# Minibinder variants against a deazaflavin-dependent nitroreductase

The target was a deazaflavin-dependent nitroreductase family protein from Actinomycetes.

Target sequence: MITTAGTKTGKIRKSPIMRIEKDGKYLAVASNGGGRANPGWVSNIRAHPVVELQDGPVKKPCVARELDGEERREWWEYGVAVWPTYLEWQRKTDRRIPLLLLEPLD

Starting binder sequence: HLSLEEKAQKLFEKFFEEIDSLDDADEESVFKKMKEFIENNTDASPEDKKEILRLMKRLFKKNMTMLEHD

All structures and outcomes here were predicted by computer, not measured, and real binding may differ.

## 1. Threonine 65 to valine

Thr65, in the binder's strand, hydrogen-bonded to target Ile17 through both backbone and side chain, and lay against Arg19, Leu53 and Asp55. With valine there, predicted binding improved, and this variant became the running best.

Val65 gave up the side-chain bond but kept the rest and added packing against target Ile17. Valine has threonine's strand-friendly branched shape, and its extra methyl probably suited this partly hydrophobic site.

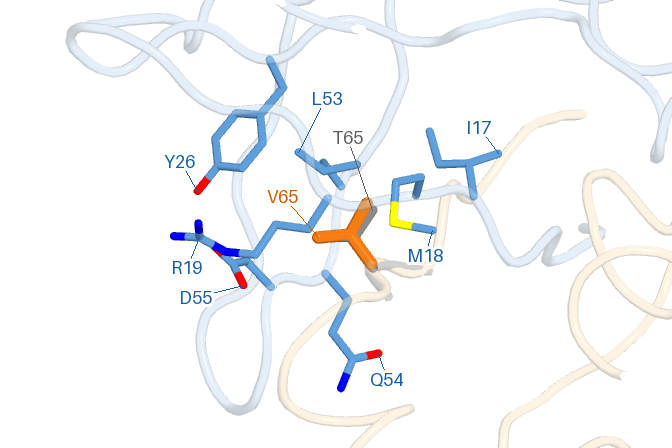
Threonine 65 to valine near target Ile17, Arg19, Leu53 and Asp55, with the old side chain gray, the new one orange and target residues blue. These views use one predicted model apiece and draw its polar contacts as dashes; the text goes by what most predictions agree on, which may be fewer bonds.

## 2. Valine 65 to proline

Binder Val65 paired with the backbone of target Ile17 and touched Arg19, Leu53 and Asp55. The proline variant was predicted to be a far worse binder than the running best.

Pro65 kept the same partners, so its contacts did not explain the drop. Proline's rigid ring and missing amide hydrogen generally fit strands poorly, which may have strained the pairing.

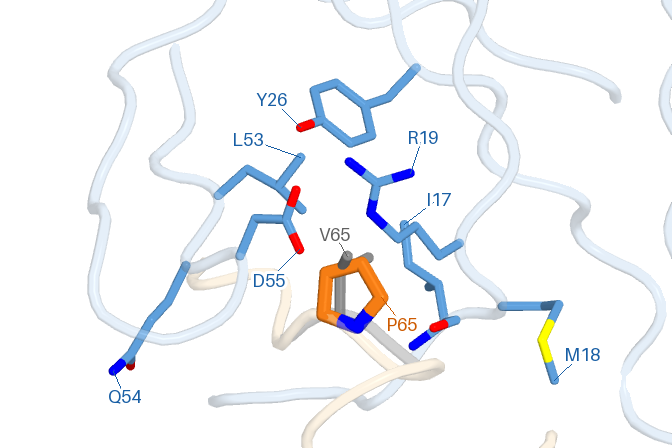
Valine 65 to proline, with target Ile17, Arg19, Leu53 and Asp55.

## 3. Aspartate 20 to glutamate

Asp20, in a binder loop, hydrogen-bonded to target Ser31 and the backbones of Asn32 and Gly33, and rested on Gly33. Relative to the running best, glutamate weakened the modelled association.

Glu20 lost the bond to target Asn32 and packed against Ser31 instead of Gly33. With the charge unchanged, the longer side chain probably fitted this loop less snugly.

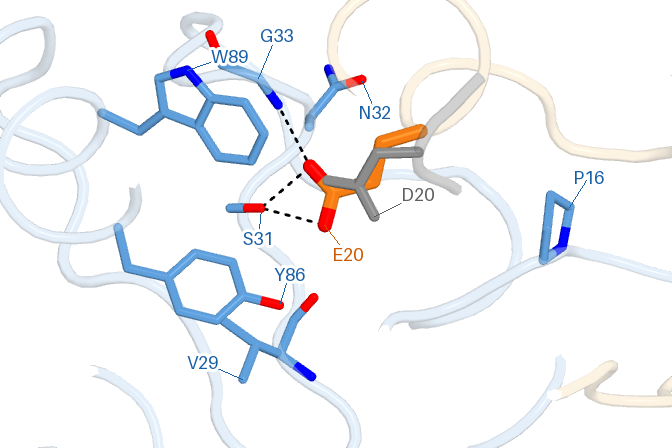
Aspartate 20 to glutamate, with target Ser31, Asn32 and Gly33.

## 4. Leucine 67 to asparagine

Binder Leu67 paired with the backbone of target Ser15 and sat among Ile17, Trp41, Ile45 and Val51. The predicted affinity of the asparagine variant came out far behind the running best.

Asn67 kept target Ser15 and Ile17 but left Trp41, Ile45 and Val51, contacting the N-terminal Met1, Ile2 and Thr3 instead. A polar amide was likely a poor substitute for leucine in this hydrophobic pocket.

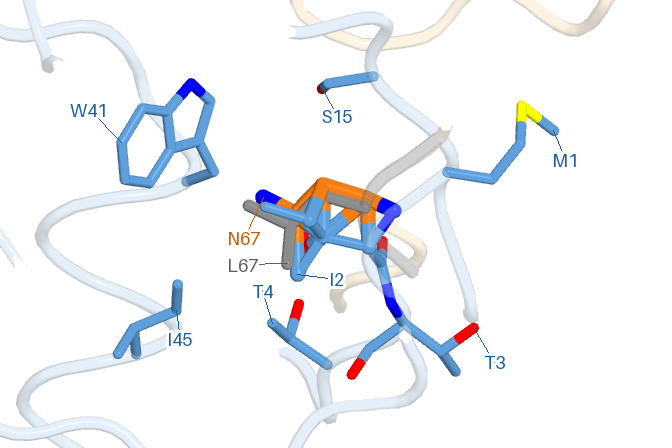
Leucine 67 to asparagine, with target Met1, Ile2, Thr3, Ser15, Trp41 and Ile45.

## 5. Leucine 22 to arginine

Leu22, in the binder's loop, hydrogen-bonded through its backbone to target Ser15. With arginine, predicted binding held about steady, and leucine stayed.

Arg22 kept that bond and added hydrogen bonds and packing with target Asn32. Losses elsewhere, including the bond from binder His69 to target Asn44, may have offset these gains.

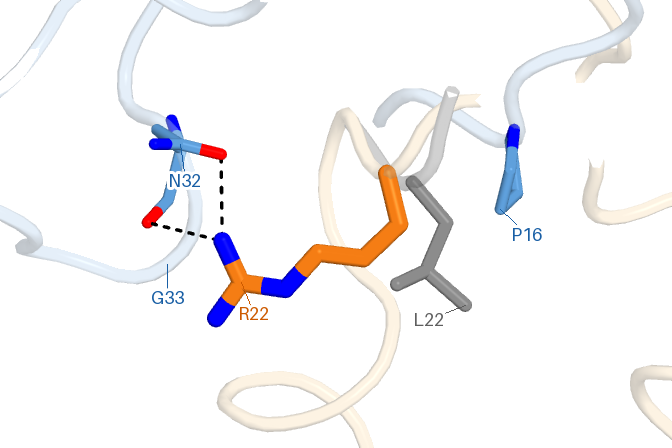
Leucine 22 to arginine, with target Pro16, Asn32 and Gly33.

## 6. Isoleucine 19 to lysine

Ile19, in the binder's first helix, only grazed target Pro16. The lysine variant was a worse binder than the running best in the prediction.

Lys19 reached target Asn32, while binder Phe16 lost its packing on target Met18, Trp83 and Trp89. Isoleucine may have helped position the helix in a way that a flexible, charged side chain could not.

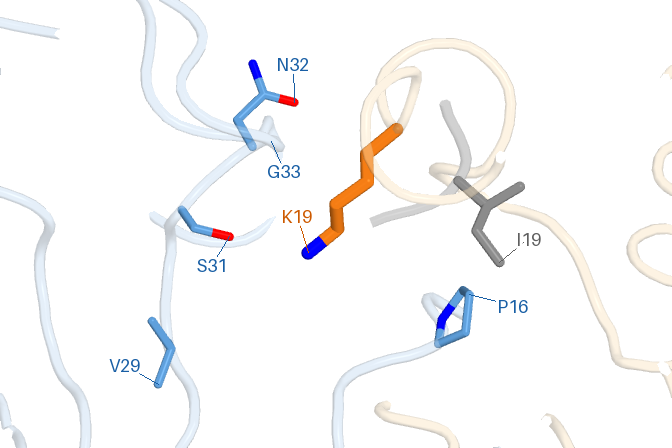
Isoleucine 19 to lysine near target Pro16 and Asn32, with the old binder overlaid on the new pose.

## 7. Aspartate 24 to leucine, methionine 66 to histidine and glutamate 68 to arginine

Binder Asp24 formed a salt bridge with target Lys11. In the binder's strand, Met66 lay on target Lys14, Ser15 and Pro16 and paired with the Gln54 backbone. Glu68 touched target Ile12 and Lys14 and paired with the backbone of the like-charged Glu52. Relative to the running best, the three mutations greatly weakened the predicted association.

The variant could not be placed reliably on the target, so its contacts were uninformative. Removing the salt bridge, making position 66 more polar or reversing a charge could each have contributed.

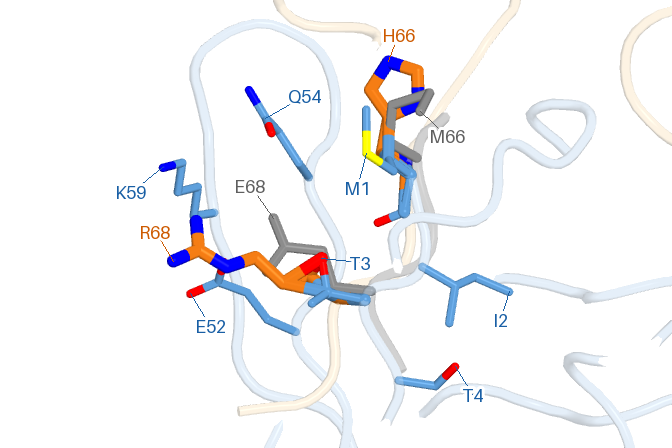
Glutamate 68 to arginine and methionine 66 to histidine, with target Glu52, Gln54 and Lys59.

## 8. Aspartate 23 to isoleucine

Asp23, in the binder's loop, hydrogen-bonded to the backbone of target Gly40. The computed affinity of the isoleucine variant came out behind the running best.

Ile23 touched target Arg13 and Gly40 and made a backbone bond to Ser15. Gly40 lies at the start of a helix, where free amides welcome a carboxylate, and a hydrocarbon probably could not fill that role.

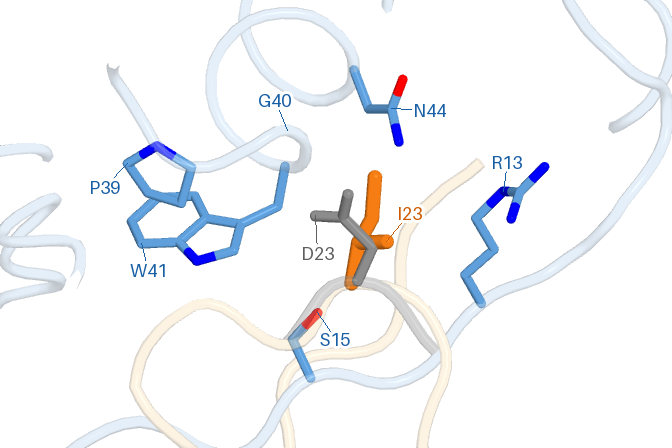
Aspartate 23 to isoleucine, with target Arg13, Ser15, Gly40 and Trp41.

## 9. Methionine 66 to phenylalanine

Binder Met66 lay across target Lys14, Ser15 and Pro16 and paired with the Gln54 backbone. With phenylalanine, modelled binding improved, and the mutation was carried forward.

Phe66 kept only target Pro16 and Gln54, while binder Glu68 gained a salt bridge to target Lys59. Aromatic rings stack well on proline and favor strands, so a firmer fit may have outweighed the narrower reach.

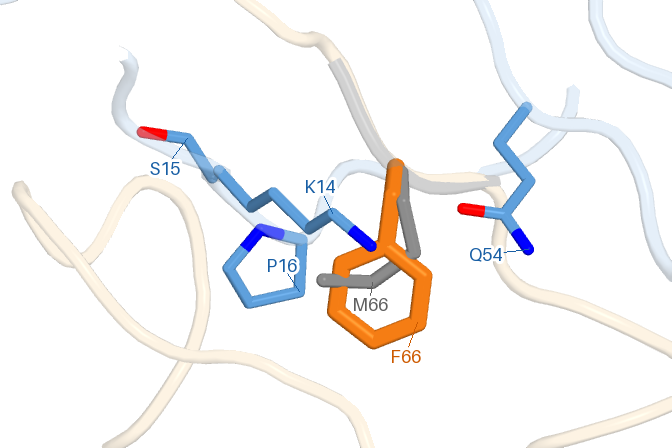
Methionine 66 to phenylalanine, with target Lys14, Ser15, Pro16 and Gln54.

## 10. Leucine 22 to histidine

Binder Leu22 still made its backbone hydrogen bond to target Ser15. The histidine variant was expected to be a worse binder than the running best.

His22 lost that bond and merely brushed target Lys14, Ser15 and Pro16, and the salt bridge from binder Glu68 to target Lys59 disappeared. Arginine had preserved the Ser15 bond without penalty, suggesting that backbone placement mattered more here than hydrophobicity.

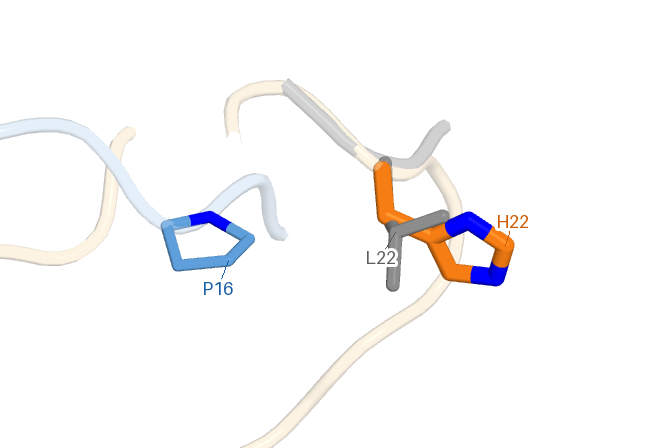
Leucine 22 to histidine, with target Pro16.

## 11. Glutamate 17 to proline

Glu17, in the binder's first helix, rested against target Gly33 and Trp89. Relative to the running best, proline left the predicted association essentially unaltered and was not adopted.

Pro17 touched the same residues, so the charge appeared dispensable. Proline usually disrupts helices, but may have been tolerated this close to the helix's end.

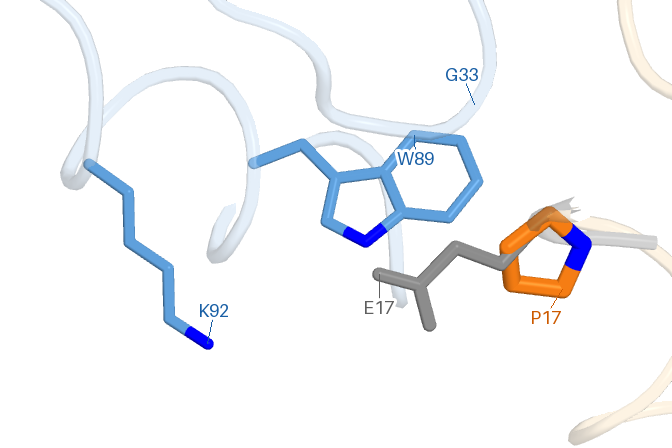
Glutamate 17 to proline, with target Gly33, Trp89 and Lys92.

## 12. Serine 21 to arginine

Ser21, in the binder's loop, bonded backbone to backbone with target Pro16, touched Pro39 and Trp41, and hydrogen-bonded to Trp41. The modelled affinity of the arginine variant came out about even with the running best, which stayed unchanged.

Arg21 exchanged all those contacts for packing on target Gly33 and a bond to its backbone. Serine's interactions therefore seemed replaceable.

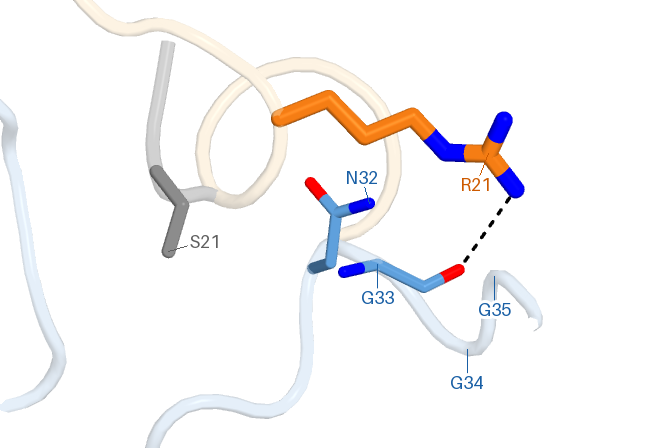
Serine 21 to arginine near target Asn32 and Gly33, with the old binder overlaid on the new pose.

## 13. Phenylalanine 12 to tyrosine, phenylalanine 16 to asparagine and alanine 25 to valine

On the binder's first helix, Phe12 touched target Trp83, and Phe16 lay against Met18, Trp83 and Trp89. Binder Ala25, in the loop, bonded backbone to backbone with target Lys14. With the three mutations, predicted binding weakened.

Tyr12 made no consistent contact and Asn16 retained only target Trp83, whereas Val25 kept its bond and added packing on Pro16. Thinner coverage of the target's aromatic patch was a plausible cause, although no mutation was tested alone.

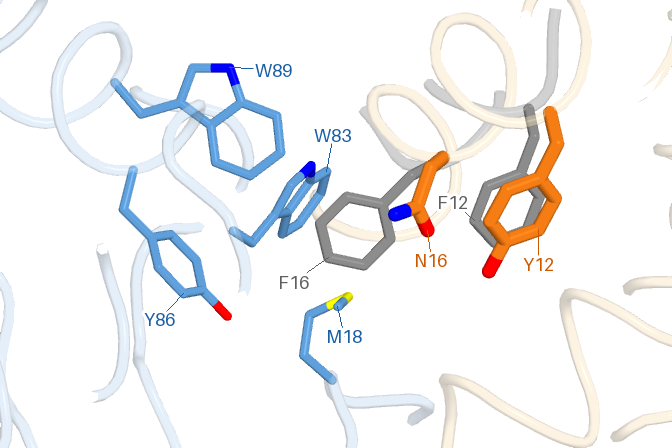
Phenylalanine 16 to asparagine and phenylalanine 12 to tyrosine, with target Met18, Trp83, Tyr86 and Trp89.

## 14. Isoleucine 19 to phenylalanine

Binder Ile19 made only glancing contact with target Pro16. The phenylalanine variant was computed to be a far worse binder than the running best.

Phe19 found no stable partner on the target, and binder Glu13 and Phe16 both came off target Trp83. As with lysine, the damage appeared further along the helix, suggesting that isoleucine's shape helped seat it and that hydrophobicity alone was insufficient.

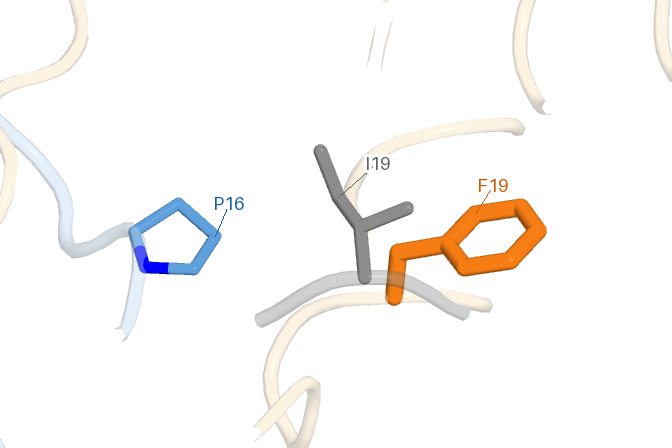
Isoleucine 19 to phenylalanine, with target Pro16.

## 15. Aspartate 70 to glutamine

Asp70, the binder's last residue, hydrogen-bonded to the backbone of target Lys11 and touched Ile12. Relative to the running best, glutamine strengthened the predicted association and was kept.

Gln70 retained only the Ile12 contact, which did not explain the gain. Small rearrangements may have helped: binder Asp23, Asp24 and Glu68 gained contacts with target Ser15, Lys14 and Ile12, respectively, although Glu68 lost its salt bridge.

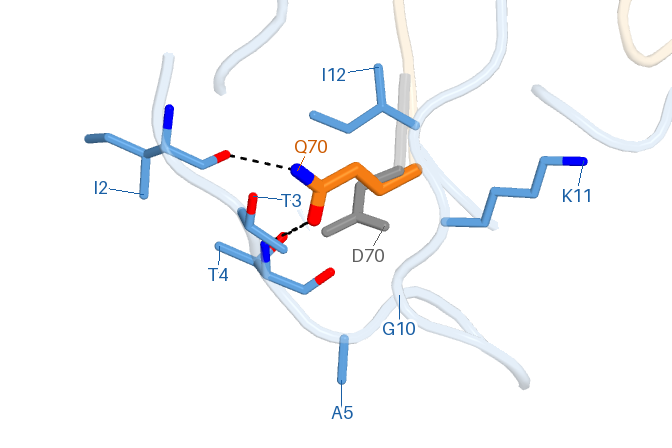
Aspartate 70 to glutamine, with target Gly10, Lys11 and Ile12.

## 16. Glutamate 17 to glutamine, serine 21 to glycine and glutamate 68 to histidine

Binder Glu17 rested on target Trp89, and Ser21 contacted target Pro16, Pro39 and Trp41. Binder Glu68 touched target Ile12 and Lys14 and paired with the Glu52 backbone, placing like charges close together. The predicted affinity of the triple variant came out ahead, making it the running best.

Gln17 kept target Trp89 and added packing and a hydrogen bond at Gly33, while Gly21 made only faint contact. His68 preserved the backbone pairing and hydrogen-bonded to target Glu52 and Gln54. Replacing repulsion with hydrogen bonds may have helped, but credit could not be divided among the mutations.

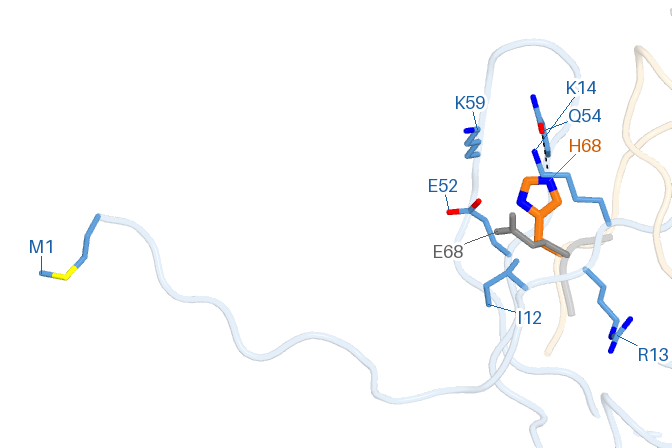
Glutamate 68 to histidine, with target Lys14, Glu52 and Gln54.

## 17. Aspartate 26 to serine

Asp26, in the binder's loop, scarcely reached target Lys14. With serine, expected binding held roughly steady, and aspartate stayed.

Ser26 had no lasting contact with the target. The position was probably too peripheral for its charge to matter much.

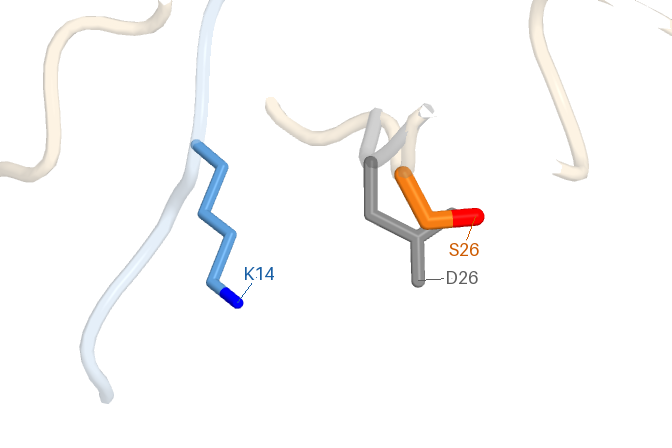
Aspartate 26 to serine, with target Lys14.

## 18. Aspartate 20 to glutamate

Binder Asp20 now packed on both Asn32 and Gly33 of the target, hydrogen-bonding to their backbones and to Ser31. The glutamate variant was predicted to be a worse binder than the running best.

Glu20 kept the hydrogen bonds this time, but its packing again moved to target Ser31. Both attempts thus pointed to a poorer fit of the longer side chain.

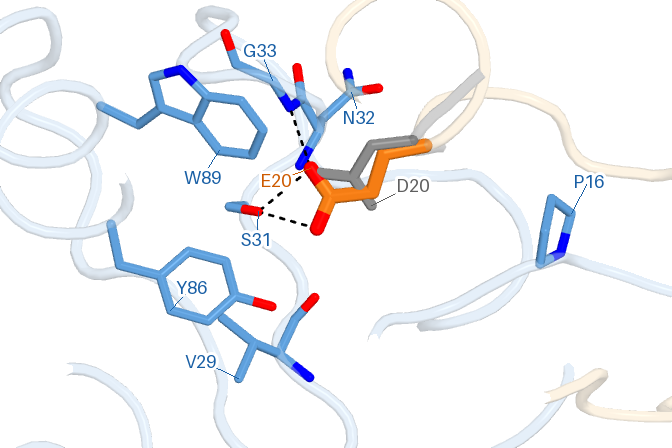
Aspartate 20 to glutamate, with target Ser31, Asn32 and Gly33.

## Final design and the target's preferences

Variant 16 was the best overall, with a confidently modelled interface and far better predicted binding than the start. It carried Gln17, Gly21, Val65, Phe66, His68 and Gln70.

Final binder sequence: HLSLEEKAQKLFEKFFQEIDGLDDADEESVFKKMKEFIENNTDASPEDKKEILRLMKRLFKKNMVFLHHQ

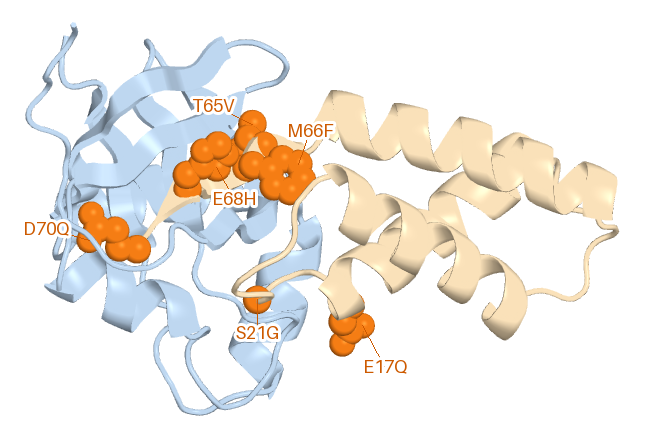
The final complex, with the target pale blue, the binder pale orange and side chains that differ from the start as orange spheres.

The predictions favored a binder strand pairing with the target's backbone along Arg13 to Arg19 and at Glu52 and Gln54. On that strand they preferred valine at 65, phenylalanine at 66 against target Pro16, and leucine at 67 in the pocket of Trp41, Ile45 and Val51. Histidine at 68, facing target Glu52, was supported only in combination. Neutral glutamine was preferred to aspartate at 70.

In the binder's helix and loop, the models favored keeping Phe12 and Phe16 on the target's Trp83 patch, with Ile19 apparently supporting them. They also favored short acidic side chains at 20 and 23, facing the target's backbone at Asn32 to Gly33 and Gly40 to Trp41. Binder positions 17, 21 and 26 were tolerant, and 22 accepted arginine, which kept the backbone bond to target Ser15.

The predictions argued against proline at binder position 65, asparagine at 67, lysine or phenylalanine at 19, glutamate at 20, histidine at 22 and isoleucine at 23.